# Side-chain changes in a minibinder against the PfeS histidine kinase domain

The target is the histidine kinase domain of the sensor protein PfeS from Pseudomonas aeruginosa: TLSHELRTPLARLRIAHDSELPPEQLRQRLDREIGDMQRLLEDTLDLAWMDTERPQLPTEPVLALSVWEALRDDACFESGWDPARLPCRLGVDCRVEVHLDSLAQAMENLLRNAIRHSPEDGTVSLDGEREGDFWHLRLQDQGPGVAEDQLERIFLPYQRLDDSAGEGFGLGLAIARRAIELQGGRLWASNGKPGLCLHLWLPAAA

The starting binder has 65 residues: LPGLERRRRRRLRRRISVKVRQAATDADIRAAARRIYDQNRELGVDEEEFFREAERIAREARRRR

Co-folded model of the target and the binder:
């Protein structure tokens, strides 16, 4: 599948090579395709590492709201969204025991997916509740959702239900699920009314 | 590869942002930044550049809260 997915950026490089684009446009086009291939390789290696090494990553108490706020700021800068479109109902009591980089990577991938599929005036919201020794977080978008028989498939590597450009190679949700699982959590999806709901089940901090 | 270094720097910047938002005081922010820098010396990030970025993130976080 890696070799299959490499064919697309290679084909785009051949088209760019054969084109009569101005030098600056050609340079930008080549930089984009090389970057896409680098991301594909990095993401593929990340997944393989998590699957084969099953690393025991050190955890620490992390305030989920702080992670969300940092990610929201970055996402709004990248997407042009007003922060009001990314409401959060987590309190300062939502402390999880996680490896910070892994949680942030997972949540970033979930947020990008939600923003990408959101309508022009939609919101992406985060809420959560304590459930015993875990926190159950819900990231809800207002997009089209997914077919019920696809809810598990969206977490498989190289799965793309939408062919929009700029979204890597369908590895984001797979990486997110693996990163959450390495921390003793769970990640799954359900349909809202409307949109897709991404559920995180994370160990609570003391 | 330049892409790998850029990705690692982004992770570092994100870690700083989270710790800054959790911190109560400027002293706590500086301490968190120092720990993160020390734990990631192998990345070869310029020390002055790193702490300027940490201060920039802290100023931005304070304006929003």
């Amino acid at each position: 599948t890696l070799s299959h997915e490499l064919r697309t950026p290679l084909a785009r490089l051949r088209i760019a090579h054969d084109s009569e684009l101005p030098p600056e446009q050609l340079r930008q086009r080549l930089d984009r395709e090389i970057g896409d291939m680098q991301r594909l390789l990095e993401d593929t290696l990340d997944l393989a590492w998590m699957d084969t090494e099953r690393p025991q990553l050190p955890t620490e108490p992390v305030l989920a709201l702080s992670v969300w706020e940092a990610l929201r700021d970055d996402a709004c800068f990248e997407s042009g969204w007003d922060p009001a479109r990314l409401p959060c109902r987590l309190g300062v009591d939502c402390r999880v025991e996680v490896h910070l980089d892994s949680l942030a990577q997972a949540m970033e991938n979930l947020l990008r997916n939600a923003i990408r599929h959101s309508p022009e005036d939609g919101t992406v919201s985060l809420d959560g509740e304590r459930e015993g020794d875990f926190w159950h977080l819900r990231l809800q978008d207002q997009g089209p959702g997914v077919a019920e028989d696809q809810l598990e498939r969206i977490f498989l590597p190289y799965q793309r239900l939408d062919d929009s450009a700029g979204e890597g190679f369908g590895l984001g949700l797979a990486i997110a699920r693996r990163a959450i699982e390495l921390q003793g959590g769970r990640l799954w999806a359900s349909n809202g009314k409307p949109g897709l709901c991404l559920h995180l089940w994370l160990p609570a901090a003391a | 590869l330049p892409g790998l270094e850029r990705r690692r720097r982004r992770r570092l910047r994100r870690r700083i942002s989270v710790k800054v938002r959790q911190a109560a005081t400027d002293a706590d922010i500086r301490a968190a930044a120092r720990r993160i820098y020390d734990q990631n010396r192998e990345l070869g990030v310029d020390e002055e550049e790193f702490f300027r970025e940490a201060e920039r993130i802290a100023r931005e976080a304070r304006r929003r809260r």

The site is mostly helical. It combines nonpolar target residues (Val67, Ala70, Leu71, Leu100, Ala104) with many acidic ones (Glu42, Asp46, Asp73, Asp101, Glu108). The binder lays its arginine-rich first helix across this surface.

All structures and outcomes here are computed, and none has been measured. Each design is compared with the reference, the best design up to that point.

## Lys19Ile/Ala23Met

Predicted affinity increases slightly with Lys19Ile/Ala23Met, which becomes the reference. Binder position 19 trades a salt bridge to target Glu60 for packing against target Leu100, a natural partner for isoleucine. Position 23, in a binder loop, has no lasting contact before or after. Ile19 is the likelier contributor, although the changes are not separated.

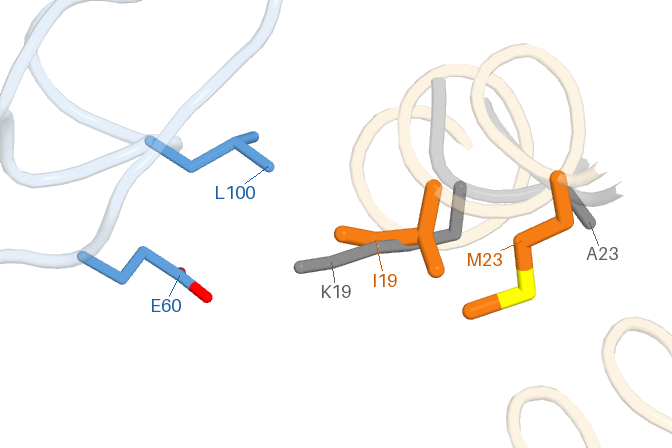
Lys19Ile/Ala23Met, with old side chains in gray, new ones in orange, and target Glu60 and Leu100 in blue. Throughout, dashed lines are the polar contacts of just the one model drawn; the description keeps to bonds found in a majority of the models.

## Gly3Arg/Arg14Gln

Gly3Arg/Arg14Gln scores far below the reference, and the binder can no longer be placed reliably. Its Gly3 only grazes target Glu42, whereas its Arg14 lies against target Leu71 and Ala104 and pairs with Glu108. A shorter, neutral glutamine plausibly serves neither role well.

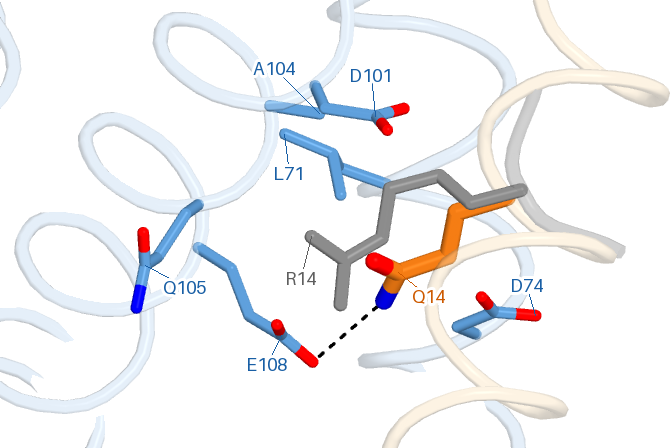
Arg14Gln with target Leu71, Ala104 and Glu108.

## Arg15Glu/Val18Tyr

With Arg15Glu/Val18Tyr, computed binding goes down sharply, leaving no dependable pose. In the reference, binder Arg15 pairs with target Asp101, and binder Val18 nestles against target Ser66, Val67 and Leu100. Glutamate may be repelled by the aspartate, tyrosine may be too bulky, or both.

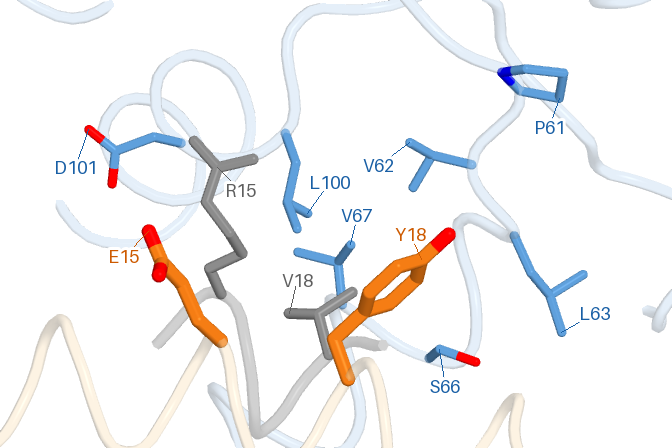
Arg15Glu/Val18Tyr with target Ser66, Val67, Leu100 and Asp101.

## Arg7Lys/Val18Thr

Arg7Lys/Val18Thr is expected to hurt greatly, and the bound arrangement becomes uncertain. Binder Arg7 engages target Glu42 and Asp46, and lysine preserves its charge. Threonine preserves the shape of binder Val18 but brings a hydroxyl into a largely nonpolar contact, where shedding water could be costly.

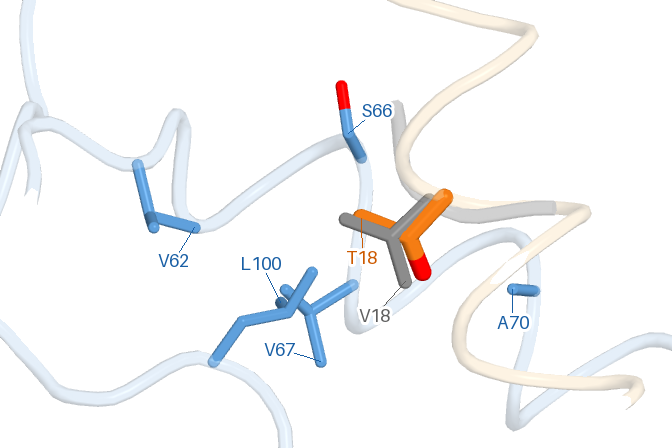
Val18Thr with target Ser66, Val67 and Leu100.

## Arg15Asn/Gln22Leu

Predicted affinity decreases steeply for Arg15Asn/Gln22Leu, whose placement is unreliable. Binder Gln22 hydrogen-bonds to the backbone of target Leu63, which a leucine side chain cannot do. Asparagine likewise cannot keep the salt bridge from binder Arg15 to target Asp101. Either loss could matter.

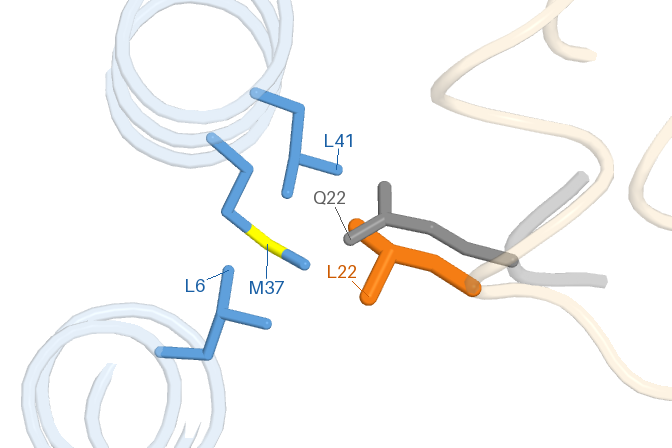
Gln22Leu, with the old binder laid onto the new pose, and target Leu6, Met37 and Leu41.

## Arg6Tyr

Arg6Tyr is predicted to weaken binding. Near the start of the binder's first helix, arginine hydrogen-bonds to target Gln38 and pairs with Glu42, while tyrosine only rests against them. Binder Arg10 gains polar contacts, but Arg11 and Arg15 lose their salt bridges to target Asp46 and Asp101. Packing seems a poor substitute for charge on this acidic patch.

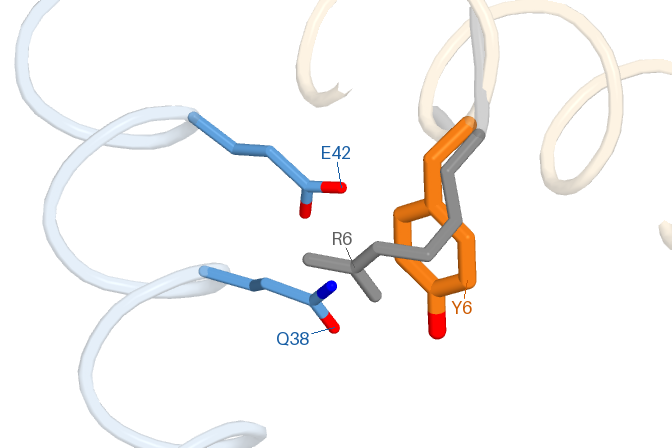
Arg6Tyr with target Gln38 and Glu42.

## Arg14Phe

Arg14Phe leaves computed binding about level and is not kept. The ring retains contact with target Leu71 and Ala104 and adds Ala70, while the salt bridge to Glu108 disappears and others rearrange. Extra nonpolar packing may offset the lost charge, something glutamine is less able to offer.

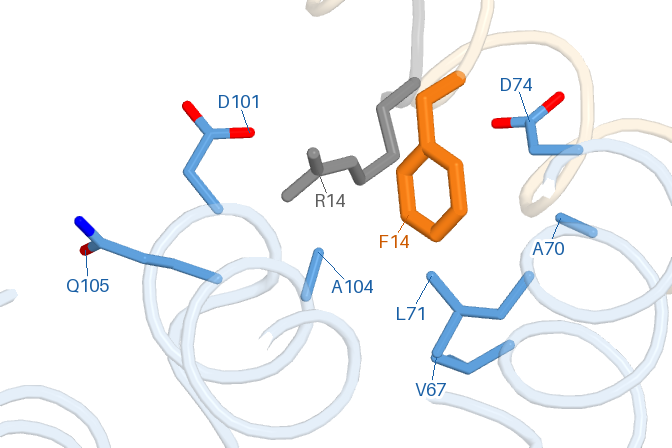
Arg14Phe with target Ala70, Leu71 and Ala104.

## Arg7Lys

On its own, Arg7Lys scores above the reference and is carried forward. Lysine keeps the salt bridge to target Asp46 and gives up the contacts with Glu42, while binder Arg14 gains a bridge to target Asp74. These contacts do not clearly explain the gain. The result does point to Val18Thr as the damaging half of the earlier pair.

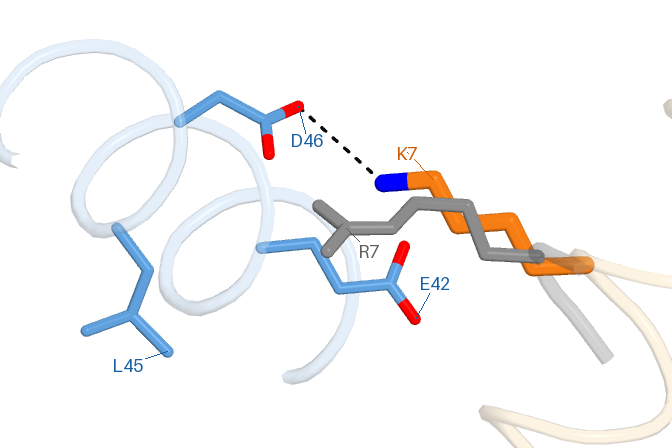
Arg7Lys with target Glu42, Leu45 and Asp46.

## Arg15Val/Gln22Ile

Computed binding goes far down with Arg15Val/Gln22Ile, and no trustworthy complex emerges. In the current reference, binder Arg15 bridges to both Glu60 and Asp101 on the target. The two nonpolar replacements can supply neither those bridges nor the hydrogen bond from binder Gln22 to target Leu63, which may explain the drop.

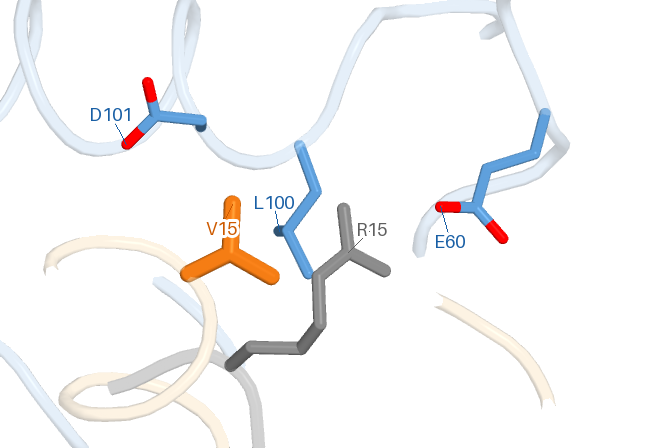
Arg15Val with target Glu60, Leu100 and Asp101.

## Val18Phe

Val18Phe alone is predicted to weaken binding severely, leaving the binder's position unresolved. Phenylalanine is nonpolar like valine, so the likely problem is fit. The space among target Ser66, Val67 and Leu100 appears too tight for an aromatic ring, consistent with the tyrosine design.

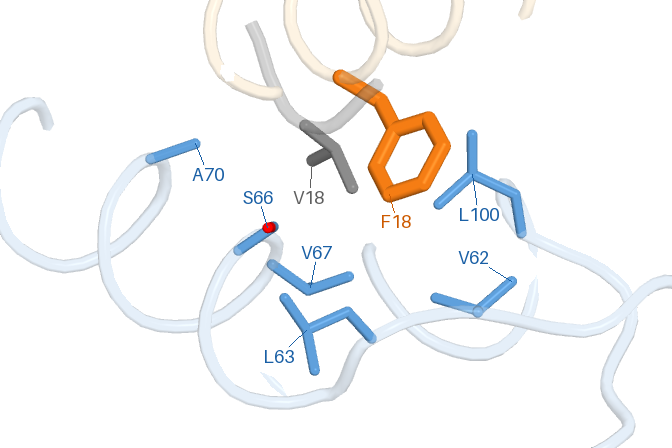
Val18Phe with target Ser66, Val67 and Leu100.

## Arg15His/Arg21Pro

Arg15His/Arg21Pro scores below the reference, and the pose shifts. Histidine stays against target Leu100, but a hydrogen bond to Glu60 replaces arginine's salt bridges. Proline loses binder Arg21's packing against target Ser66, Glu69 and Ala70 and its pairing with Asp73. Lacking a backbone NH, it may also distort the helix.

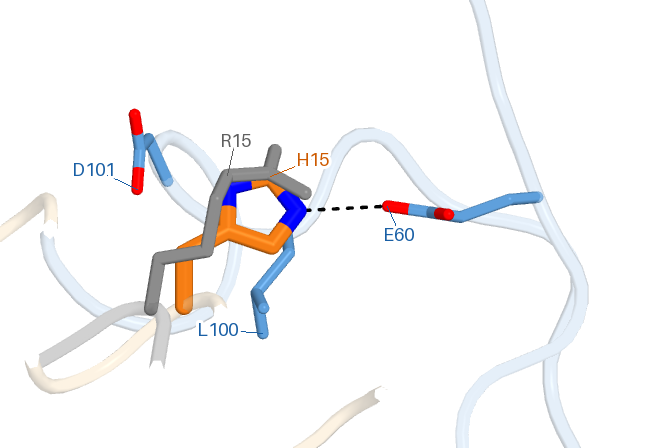
Arg15His with target Glu60, Leu100 and Asp101.

## Arg14His/Arg64Asp

A large decrease in predicted affinity follows Arg14His/Arg64Asp, with no credible placement. At binder position 14, histidine probably offers neither arginine's charge nor phenylalanine's nonpolar surface. In the binder's third helix, aspartate puts an acid where Arg64 pairs with target Asp73. Their shares of the loss are unknown.

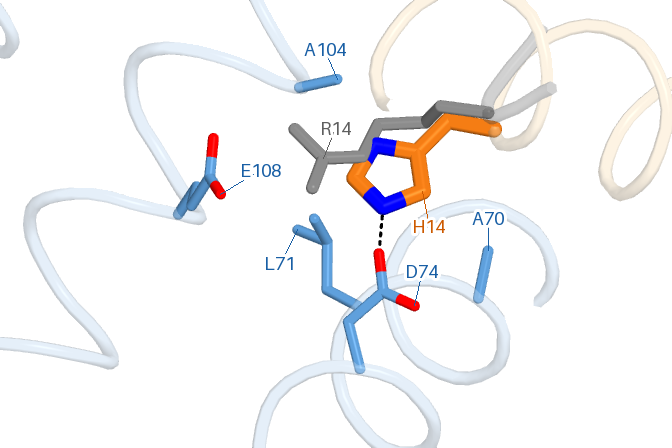
Arg14His with target Leu71, Asp74, Ala104 and Glu108.

## Ser17Asp/Arg21Leu

Ser17Asp/Arg21Leu is expected to hurt badly, and the model cannot settle on a complex. Binder Ser17 just brushes target Ala70, and aspartate there adds negative charge near an acidic surface. Leucine at binder position 21 cannot pair with target Asp73. Both changes plausibly worsen the charge match.

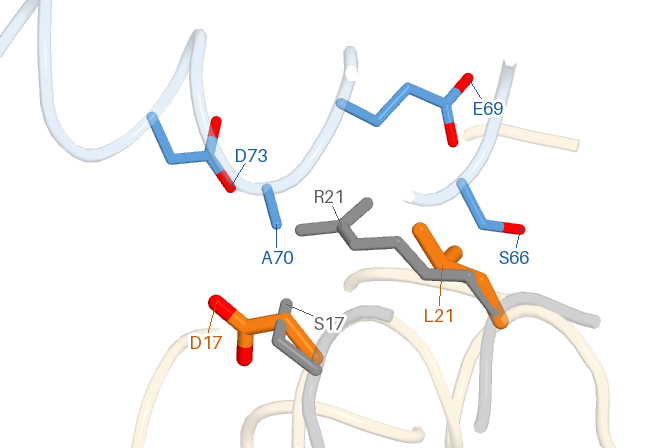
Ser17Asp/Arg21Leu with target Ser66, Glu69, Ala70 and Asp73.

## Gly3Arg

Predicted affinity is essentially unchanged by Gly3Arg, so the reference stands. The new arginine, in the binder's opening loop, leans on target Glu42 without forming a salt bridge. Although the reference now carries Lys7, this suggests that Arg14Gln drives the loss in Gly3Arg/Arg14Gln.

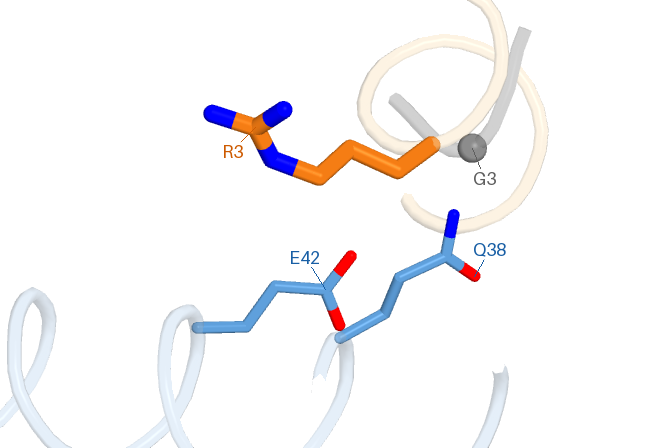
Gly3Arg with target Gln38 and Glu42.

## Arg6Thr/Arg15Asn

Arg6Thr/Arg15Asn scores far below the reference, in a shifted pose. Binder position 6 makes only glancing contact before and after. Asparagine touches target Leu100 and hydrogen-bonds to Asp101, but the salt bridges to Glu60 and Asp101 are gone, and binder Ile19 comes off target Leu100. New contacts from binder Lys7 and Arg14 apparently do not compensate. Arg15Asn is the likelier cause, though it is not isolated.

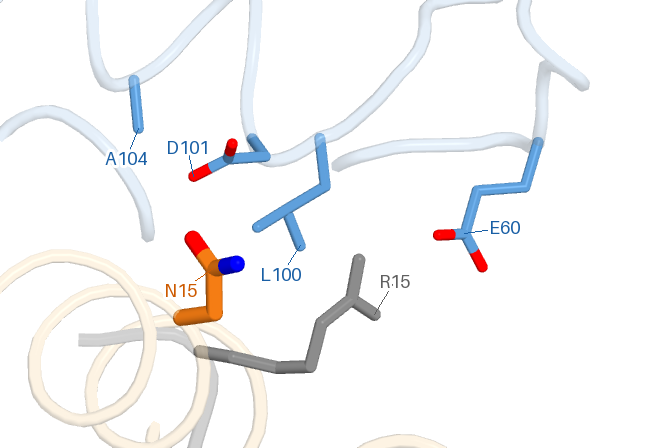
Arg15Asn with target Glu60, Leu100 and Asp101.

## Val18Ile/Arg64Lys

Val18Ile/Arg64Lys is predicted to strengthen binding and becomes the reference. Isoleucine meets the same target residues as valine (Ser66, Val67 and Leu100), and its extra carbon may fill the space better. Binder Lys64 has no lasting contact, losing both a salt bridge to target Asp73 and a potentially repulsive approach to target Arg72. Binder Arg14 also loses its bridge to target Asp74. Either change could account for the gain.

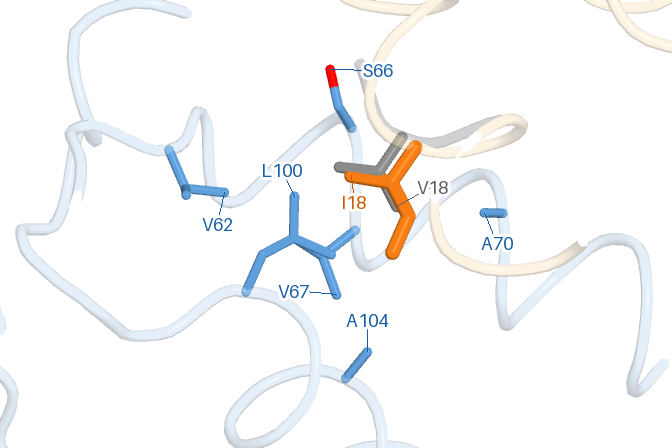
Val18Ile with target Ser66, Val67 and Leu100.

## Arg7Lys/Val18Ile/Lys19Ile/Ala23Met/Arg64Lys

The best design overall combines these changes and scores far above the start, with moderate confidence in its predicted interface.

Its sequence is: LPGLERKRRRRLRRRISIIVRQMATDADIRAAARRIYDQNRELGVDEEEFFREAERIAREARRKR

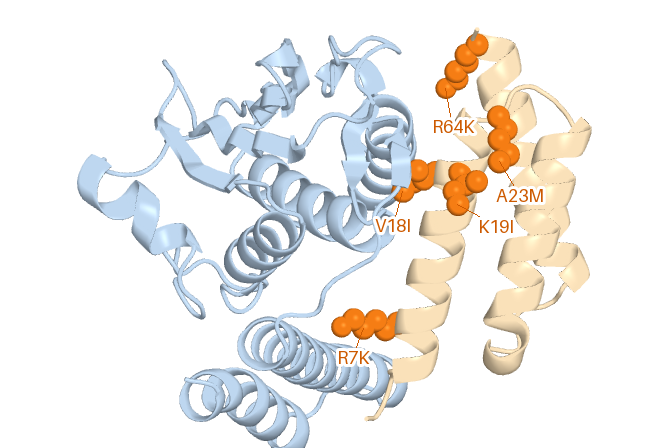
The final complex, with the target in pale blue, the binder in pale orange, and side chains that differ from the start as orange spheres.

## What the target wants from a binder

The predictions favor a positively charged helix with a compact nonpolar center. Binder position 18 suits isoleucine or valine against target Ser66, Val67 and Leu100, and binder Ile19 extends that patch. Position 14 takes arginine or phenylalanine, both of which cover target Ala104.

Around this center, the favored binder uses Lys7 and Arg11 to pair with target Asp46, Arg21 to pair with target Asp73, and Gln22 to hydrogen-bond to the backbone of target Leu63. Its Arg15 lies against target Leu100. Every design replacing binder Arg15, Arg21 or Gln22 scores lower, though always alongside a second change.

On the binder, the predictions argue against aromatic or polar residues at 18, tyrosine at 6, and probably glutamine or histidine at 14. Acids and proline on the helix's binding face also look unfavorable, on the evidence of paired changes only.